# Substitutions in a nanobody against plasmid maintenance system killer

The target was the bacterial protein plasmid maintenance system killer.

Target sequence: MIRDFADREAERIWSGRKSRKLPPDMQSVALRKLRLLNQARALSDLRIPPGNRLEAPKGDRSGQFSIRINDQWRICFVWTEGGPAHVEIVDYHG

Starting nanobody (VHH), numbered sequentially rather than by an antibody scheme: QVQLQESGGGLVQAGGSLRLSCTTSGFTISGNILSWFRQAPGEEREFVGEIIGANGRTRYADSVKGRFTISRDNAKNTFYLQMNSLKTEDTAVYYCARFVGGYYPYRPEGYSPWGQGTQVTVSS

Modelled complex:
């Protein structure tokens, strides 16, 4: 289960509310991906479906993992013994 | 039993350095996020920084960025807070704690257990 959010917009979407700061057209997919993240019992569960594009980002977010919302947006998180933590929606350019 | 114990506090002149240690037992550092907090008299506990035990990645409060460094030694079940360029406003009781989850990150409610605290006093 998701342990916490590092991002108020991600938490708002998780709670079933709209974000005015994020594009409207990605928010339903974002919620679906957050539900997948919440259900994961192991990090490897997130490799399915393959469209998640589970990755370990480099640079400033080294030490995190991410799954894809679309070509621009990802959900980033830290995987802990208790589940995914510090969950946030991130603008990912490439 | 899950336990944390701070050590290394003391009196230091402004501009000086101290290194705090937090010895852990009953859980693995590598599977957890571990944090330092501090509390000045009459104030609430304030997030100082965290370390992701699996890979050593750190994050810091703006007030300490560039001056404080968190590291860990998994073999010794210990993580550290290196404090450099200390200021009088850094005077506080310093606590280490294990992240367990919460609605908002970096708030004391998301941490259990806590160490007993170690006093750091920075004199001018």
């Amino acid at each position: 289960m998701i342990r916490d959010f590092a991002d108020r917009e991600a938490e708002r979407i998780w709670s079933g509310r709209k974000s005015r700061k994020l594009p409207p057209d990605m928010q339903s997919v974002a919620l679906r991906k957050l539900r997948l993240l919440n259900q994961a019992r192991a990090l490897s569960d997130l490799r399915i479906p393959p469209g998640n594009r589970l990755e370990a980002p480099k640079g400033d977010r080294s030490g995190q993992f991410s799954i894809r919302i679309n070509d621009q947006w990802r959900i980033c998180f830290v995987w802990t013994e208790g589940g995914p933590a510090h969950v946030e929606i991130v603008d990912y350019h490439g | 039993q899950v336990q944390l114990q701070e050590s290394g506090g003391g009196l230091v002149q402004a501009g000086g350095s101290l290194r705090l240690s937090c010895t852990t037992s009953g859980f693995t550092i590598s599977g957890n996020i571990l944090s330092w907090f501090r509390q000045a008299p009459g104030e609430e506990r304030e997030f100082v920084g965290e370390i992701i035990g699996a890979n050593g990645r750190t994050r810091y409060a703006d007030s300490v960025k560039g001056r404080f460094t968190i590291s860990r030694d998994n073999a010794k079940n210990t993580f550290y807070l290196q404090m450099n360029s200390l200021k009088t406003e850094d005077t506080a009781v310093y606590y280490c704690a294990r992240f367990v989850g919460g609605y908002y990150p970096y708030r004391p409610e998301g941490y259990s257990p806590w160490g007993q605290g170690t006093q750091v006093t920075v004199s001018s």

All structures and outcomes described here were computed predictions of the binding interface, not measurements.

## Variant 1: N55->L

The substitution N55->L, in the binder's CDR2, ranked worse than the starting design, which remained the parent sequence. It exchanged a polar amide for a hydrophobic side chain of similar size. Neither sequence could be placed reliably on the target, so no contact explained the difference.

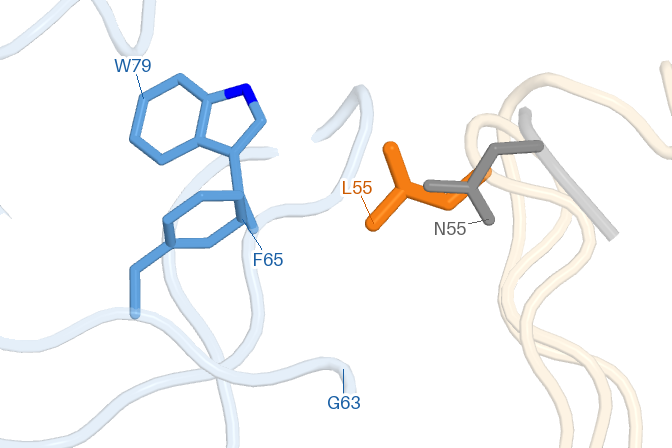
N55->L with target G63, F65 and W79, the old binder laid onto the new pose, showing the old side chain in gray, the new one in orange and target residues in blue. Dashes in these pictures mark polar contacts in a single prediction; the description keeps to bonds found in a majority of the models.

## Variant 2: F99->E

In CDR3, F99->E was predicted to be deleterious and was dropped. An aromatic ring gave way to a carboxylate, which is generally costly to bury without a partner. Whether that mattered here was unclear, since the binding mode was uncertain before and after.

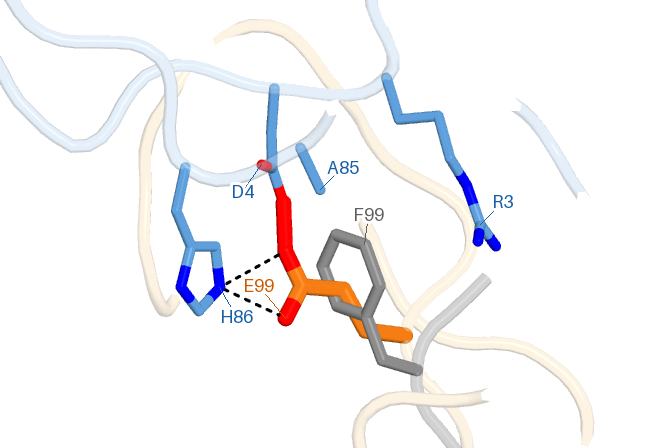
Binder F99->E with target R3, D4, A85 and H86.

## Variant 3: G31->E

G31->E in CDR1 ranked below the parent sequence. Glutamate adds a charge and restricts a backbone that glycine leaves flexible, but without a dependable model of either complex, neither effect could be singled out.

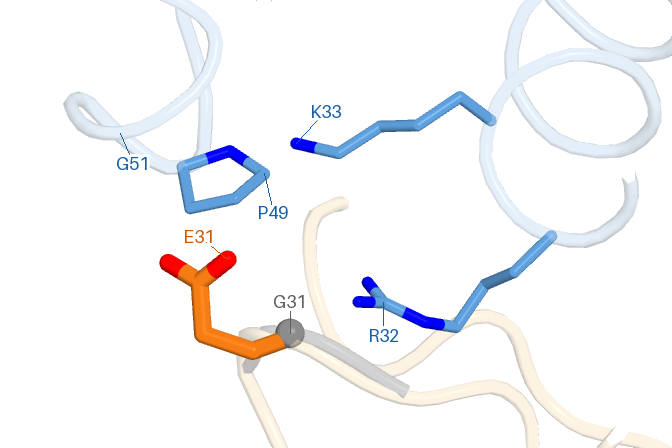
G31->E with target R32, K33, P49 and G51, the old binder laid onto the new pose.

## Variant 4: R59->L

The CDR2 substitution R59->L was predicted to weaken binding and was not kept. It replaced a long, positively charged side chain with a shorter hydrophobic one. The placement of both binders was too doubtful to assign this position a partner.

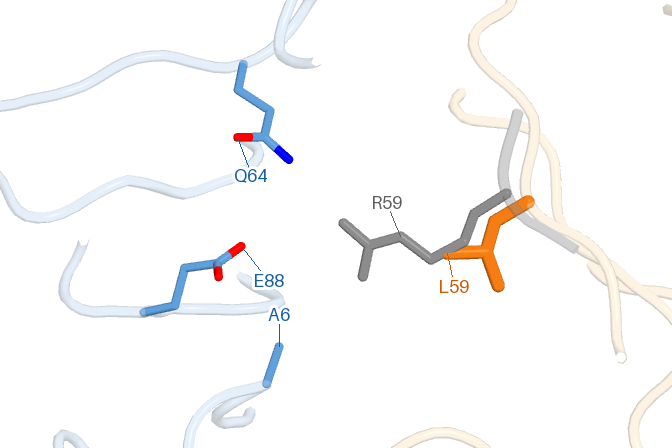
Binder R59->L with target A6, Q64 and E88.

## Variant 5: Y106->H

Y106->H in CDR3 was predicted to be neutral, and the parent sequence kept its tyrosine. Histidine offered a smaller ring that could still form hydrogen bonds, but the binding mode stayed unresolved.

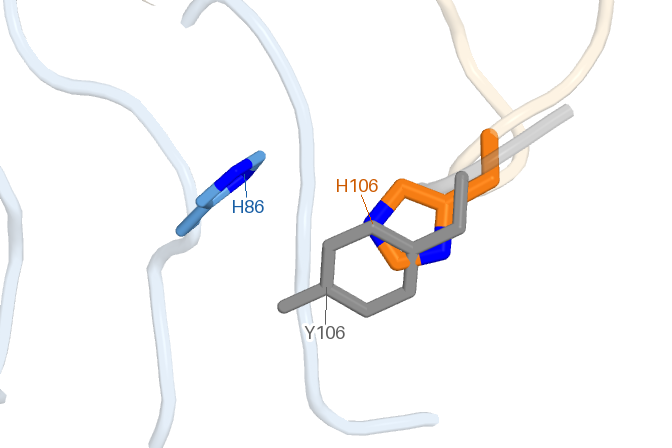
Binder Y106->H with target H86.

## Variant 6: I33->M

With I33->M in CDR1, the design ranked worse, so isoleucine stayed. The side chain remained hydrophobic while becoming longer, unbranched and more flexible. There were no trustworthy contacts to account for the result.

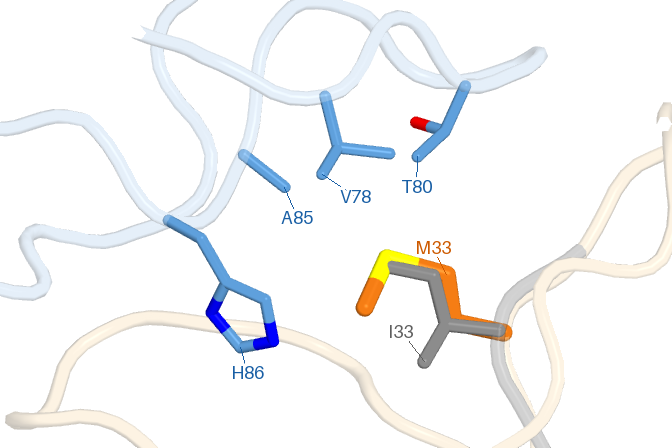
Binder I33->M with target V78, T80, A85 and H86.

## Variant 7: I52->H

I52->H in CDR2 was predicted to impair binding and was set aside. A polar ring took the place of an aliphatic side chain. Lost hydrophobicity was one possible cause, though neither complex was modelled well enough to show it.

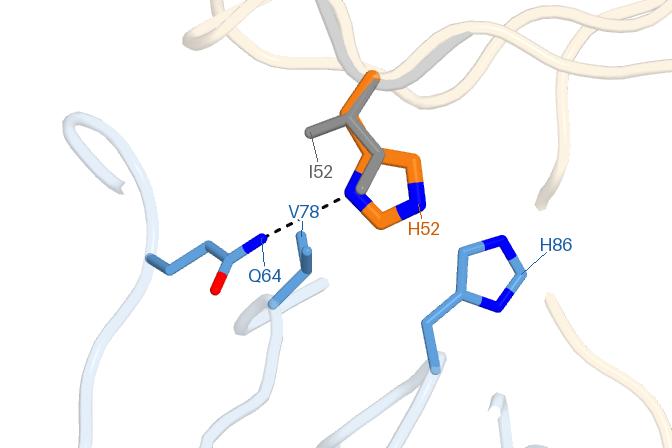
I52->H with target Q64, V78 and H86, the old binder laid onto the new pose.

## Variant 8: T28->K + G31->Y

The paired CDR1 substitutions T28->K + G31->Y ranked worse, leaving the parent sequence unchanged. They added a positive charge and a bulky ring to the same loop. The binder's position remained uncertain, and the decline could not be assigned to either one.

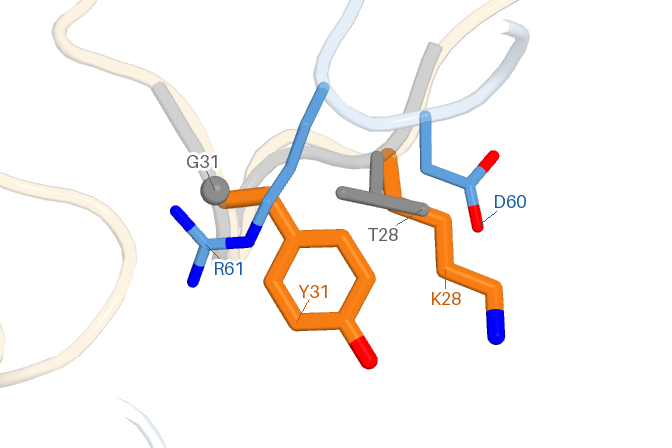
T28->K + G31->Y with target D60 and R61, the old binder laid onto the new pose.

## Variant 9: R57->K + Y103->G

R57->K in CDR2 together with Y103->G in CDR3 ranked better, and this variant became the parent sequence. The nanobody now had a well-defined position on the target, in which binder K57 grazed target D60 and binder G103 made only marginal contact with target D4.

Such light contacts did little to explain the gain. Lysine kept the positive charge with a smaller end group, while glycine removed a large ring and may have let CDR3 settle against the target. Neither substitution was tested alone, so the credit belonged to the pair.

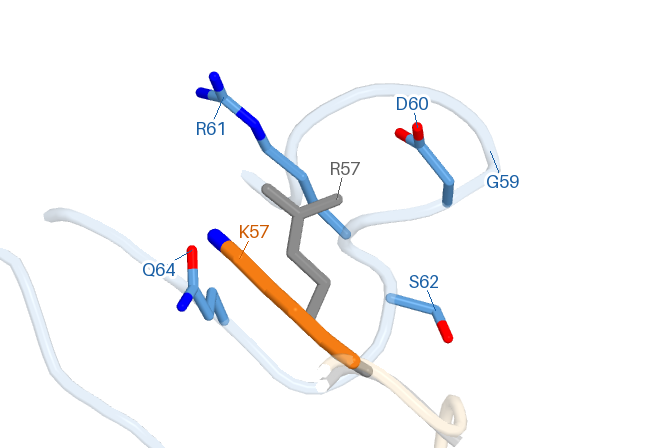
Binder R57->K with target G59, D60, R61, S62 and Q64.

## Variant 10: F99->Y

F99->Y in CDR3 was predicted to weaken binding relative to the new parent sequence and was discarded. Binder F99 had rested against target R3, D4, A85 and H86, whereas the tyrosine variant could no longer be placed with confidence. Tyrosine adds only a hydroxyl, which suggested that this site had little tolerance for extra length or polarity. The earlier result for glutamate was consistent with a penalty on polarity.

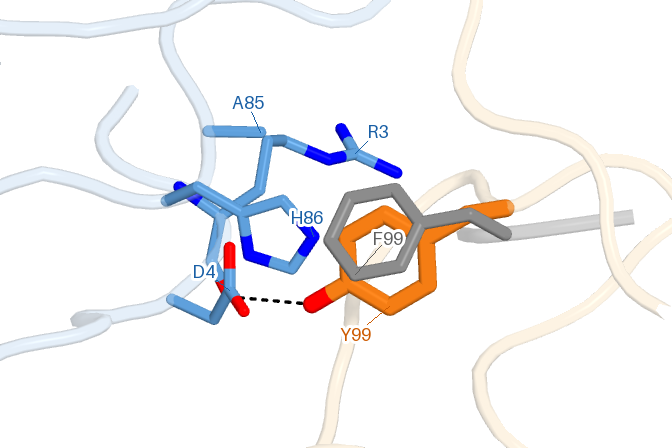
Binder F99->Y with target R3, D4, A85 and H86.

## Variant 11: N32->L + N55->T

Combining N32->L in CDR1 with N55->T in CDR2 gave a design that ranked far worse, and both asparagines were retained. In the parent sequence, binder N32 lay against target E81 and hydrogen-bonded to it, while binder N55 contacted target G63. The variant had no reliable binding mode.

Leucine's side chain cannot hydrogen-bond to a glutamate, and threonine's branch near the backbone may have fitted poorly beside the target loop. Either change, or both, could have caused the loss.

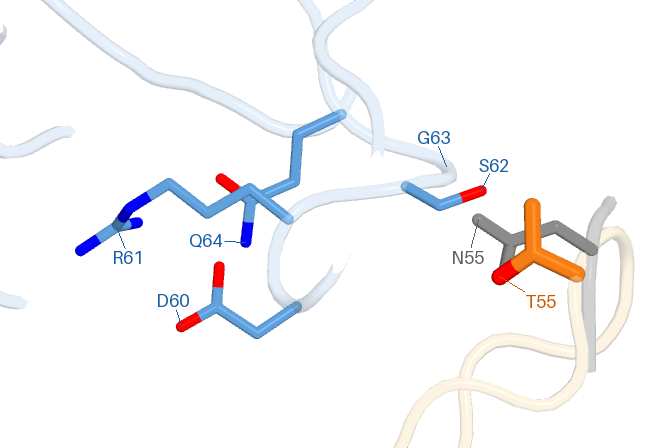
Binder N55->T with target D60, R61, S62, G63 and Q64.

## Variant 12: I33->L

I33->L in CDR1 left the ranking about the same and was not carried forward. Binder I33 had touched target V78, T80 and H86, and leucine kept only the contact with H86. The narrower footprint apparently cost little. Alongside the methionine result, obtained in the starting background, this hinted that a compact, branched hydrophobic side chain suited the position.

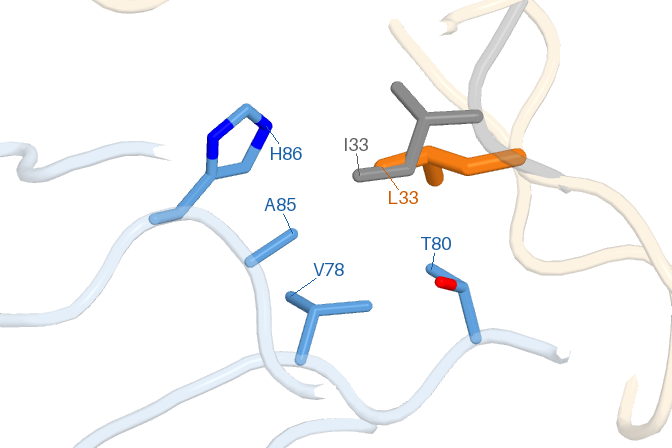
Binder I33->L with target V78, T80, A85 and H86.

## Variant 13: E50->Q

E50->Q in CDR2 was predicted to be strongly deleterious, so glutamate stayed. Binder E50 had formed a hydrogen bond with target H86, and with glutamine the whole arrangement became uncertain. The two side chains have nearly the same shape, which pointed to the carboxylate as the important feature. It is a stronger hydrogen-bond acceptor than an amide and would also attract a protonated histidine.

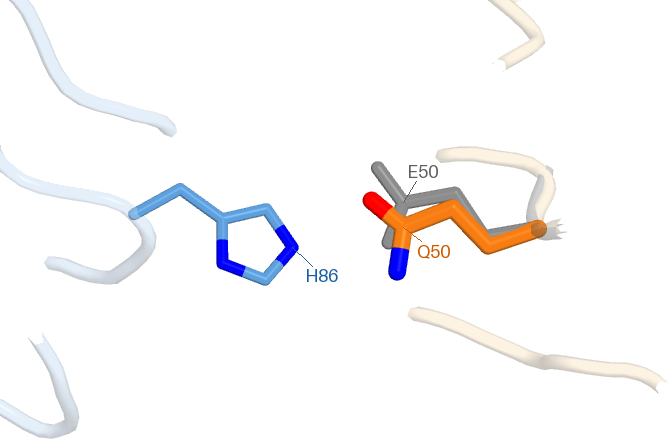
E50->Q with target H86, the variant laid onto the earlier design's pose.

## Variant 14: F99->L

The CDR3 substitution F99->L was predicted to improve binding and entered the parent sequence. Where phenylalanine had contacted target R3, D4, A85 and H86, leucine rested only against D4. Elsewhere, binder E50 gained packing against target H86, and binder K57 gained a hydrogen bond to the backbone of target D60.

A smaller side chain may have allowed the neighbouring parts of the interface to close up. Unlike glutamate or tyrosine, leucine reduced the bulk at this position without adding a polar group.

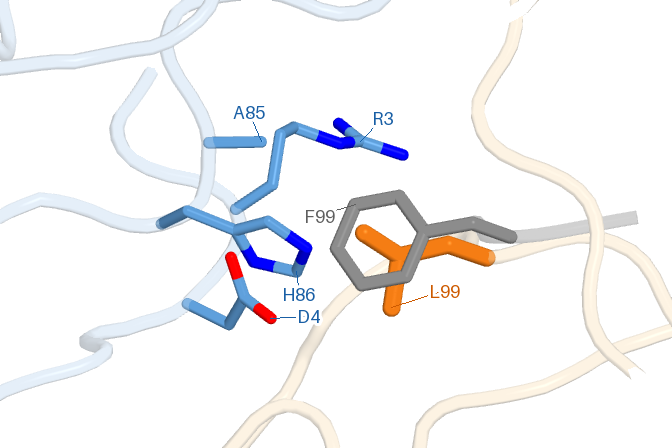
Binder F99->L with target R3, D4, A85 and H86.

## Variant 15: P105->M

P105->M in CDR3 ranked far better and was adopted. Proline had sat against target F5 and A6. Methionine kept those contacts, reached target H86, and formed a backbone-to-backbone hydrogen bond with F5. Binder G103 also gained a main-chain hydrogen bond with F5, and binder Y104 came to rest on A6. In CDR2, K57 exchanged its bond to the backbone of target D60 for one to target S62.

Proline lacks a backbone NH and constrains the chain around it. Replacing it probably freed CDR3 to pair with the target's main chain, while the longer side chain added packing. These contributions were not tested separately.

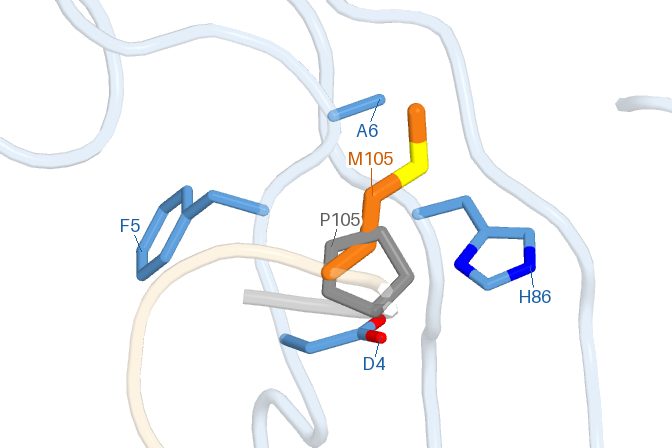
Binder P105->M with target D4, F5, A6 and H86.

## Variant 16: I52->W

Binding was predicted to strengthen with I52->W in CDR2, and the variant became the parent sequence. Isoleucine had reached only target V78, whereas tryptophan spread across target G63, Q64, V78 and H86. The broad indole ring seemed to bridge target segments that a small side chain could not span. Histidine, tried in the starting background, had also offered a ring, but a smaller and more polar one.

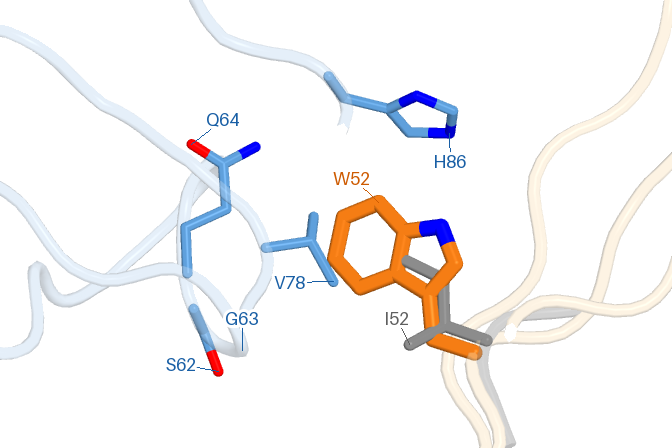
Binder I52->W with target S62, G63, Q64, V78 and H86.

## Variant 17: T28->R

T28->R in CDR1 made no appreciable difference to the ranking, and threonine was kept. Both side chains only brushed target E81. Arginine can form a salt bridge with glutamate, but none appeared here, perhaps because the position lay at the exposed rim of the interface.

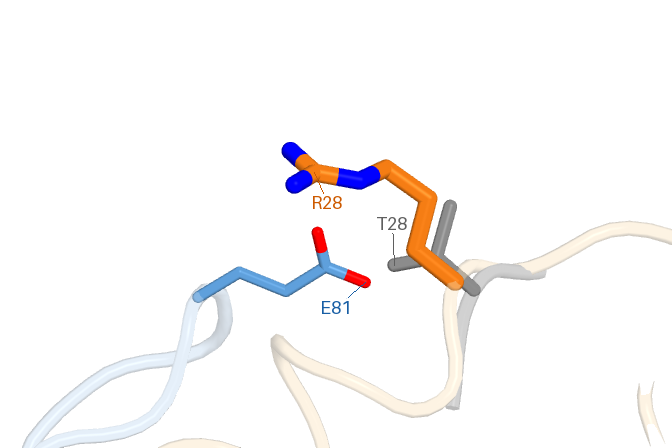
Binder T28->R with target E81.

## Variant 18: W52->L

W52->L in CDR2 ranked worse, so the parent sequence retained tryptophan. Leucine held on to target V78 but gave up G63, Q64 and H86, much like the original isoleucine. Binder N55 also lost its hydrogen bond to the backbone of target G63. A new bond from binder K57 to the backbone of target S62 apparently did not compensate, supporting the inference that position 52 benefited from broad coverage.

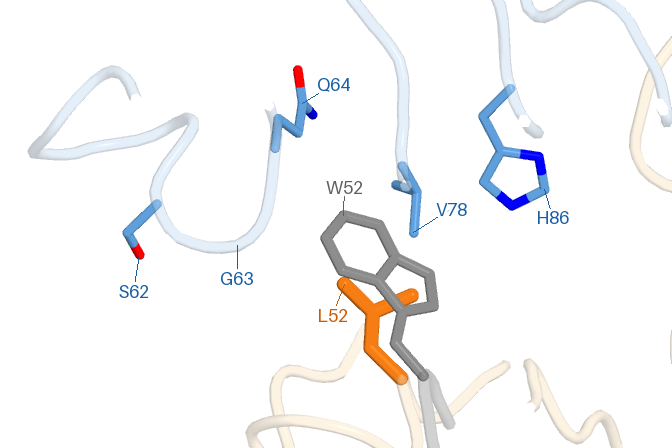
Binder W52->L with target S62, G63, Q64, V78 and H86.

## Variant 19: Y104->F

In CDR3, Y104->F was predicted to be neutral and was not adopted. Tyrosine had lain against target A6, D7 and R8, with a backbone-mediated hydrogen bond to target E11. Phenylalanine kept that packing and added target F5, but lacked the bond to E11. The ring may have supplied most of this position's value, or the gain and loss may have offset each other.

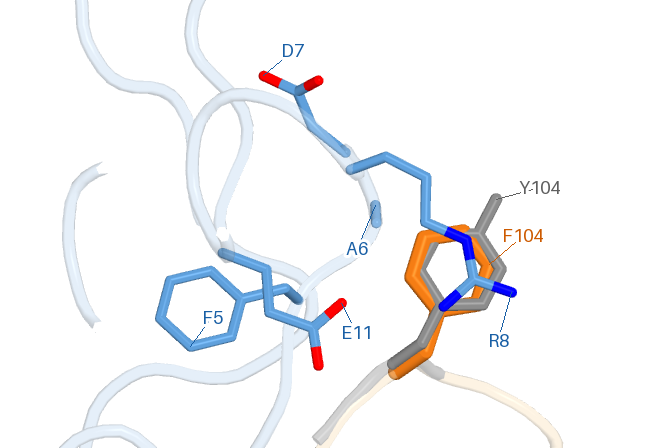
Binder Y104->F with target F5, A6, D7, R8 and E11.

## Final design: I52->W + R57->K + F99->L + Y103->G + P105->M

Variant 16 was the best design overall. It ranked far better than the starting nanobody, and its interface was predicted with confidence.

Final sequence: QVQLQESGGGLVQAGGSLRLSCTTSGFTISGNILSWFRQAPGEEREFVGEIWGANGKTRYADSVKGRFTISRDNAKNTFYLQMNSLKTEDTAVYYCARLVGGGYMYRPEGYSPWGQGTQVTVSS

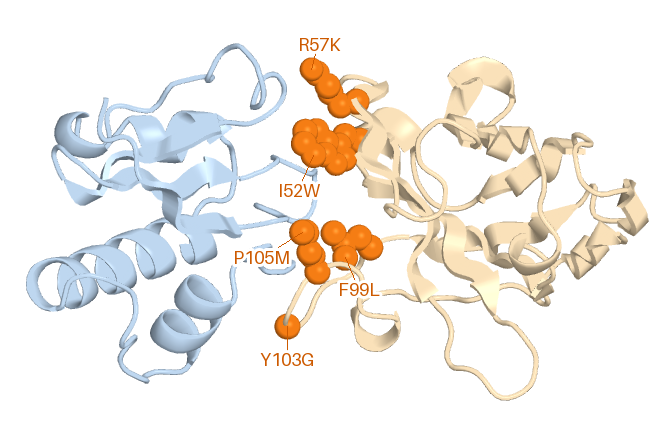
The whole final complex, with the target in pale blue, the binder in pale orange and the side chains that differ from the start as orange spheres.

## What the predictions favor for this target

The modelled site consisted mostly of target loops, and the predictions favored a CDR3 able to pair with their backbone. Binder G102 made a main-chain hydrogen bond with target R3, as G103 and M105 did with target F5, and the backbone of binder V100 also bonded to R3. Methionine was strongly preferred to proline at 105. Position 99 did best with a modest aliphatic side chain, while 104 accepted either tyrosine or phenylalanine.

Around target V78 and H86, the preferred binder residues were a broad, largely hydrophobic aromatic at 52, a carboxylate at 50 and a branched hydrophobic residue at 33. Polar contacts flanked this patch: binder G31 and N32 hydrogen-bonded with target E81, binder N55 with the backbone of target G63, and binder K57 with target S62. K57 and G103 were supported only as a pair.

The predictions argued against neutralizing E50, shrinking W52, placing a polar group at 99, or replacing N32 and N55 together. Larger residues at 31, leucine at 55 or 59, methionine at 33 and histidine at 52 also appeared in lower-ranked variants, though without reliable structures to explain why. Arginine at 28 brought no predicted benefit. Binder R107 remained close to the like-charged target R8, a possible repulsion that no variant tested.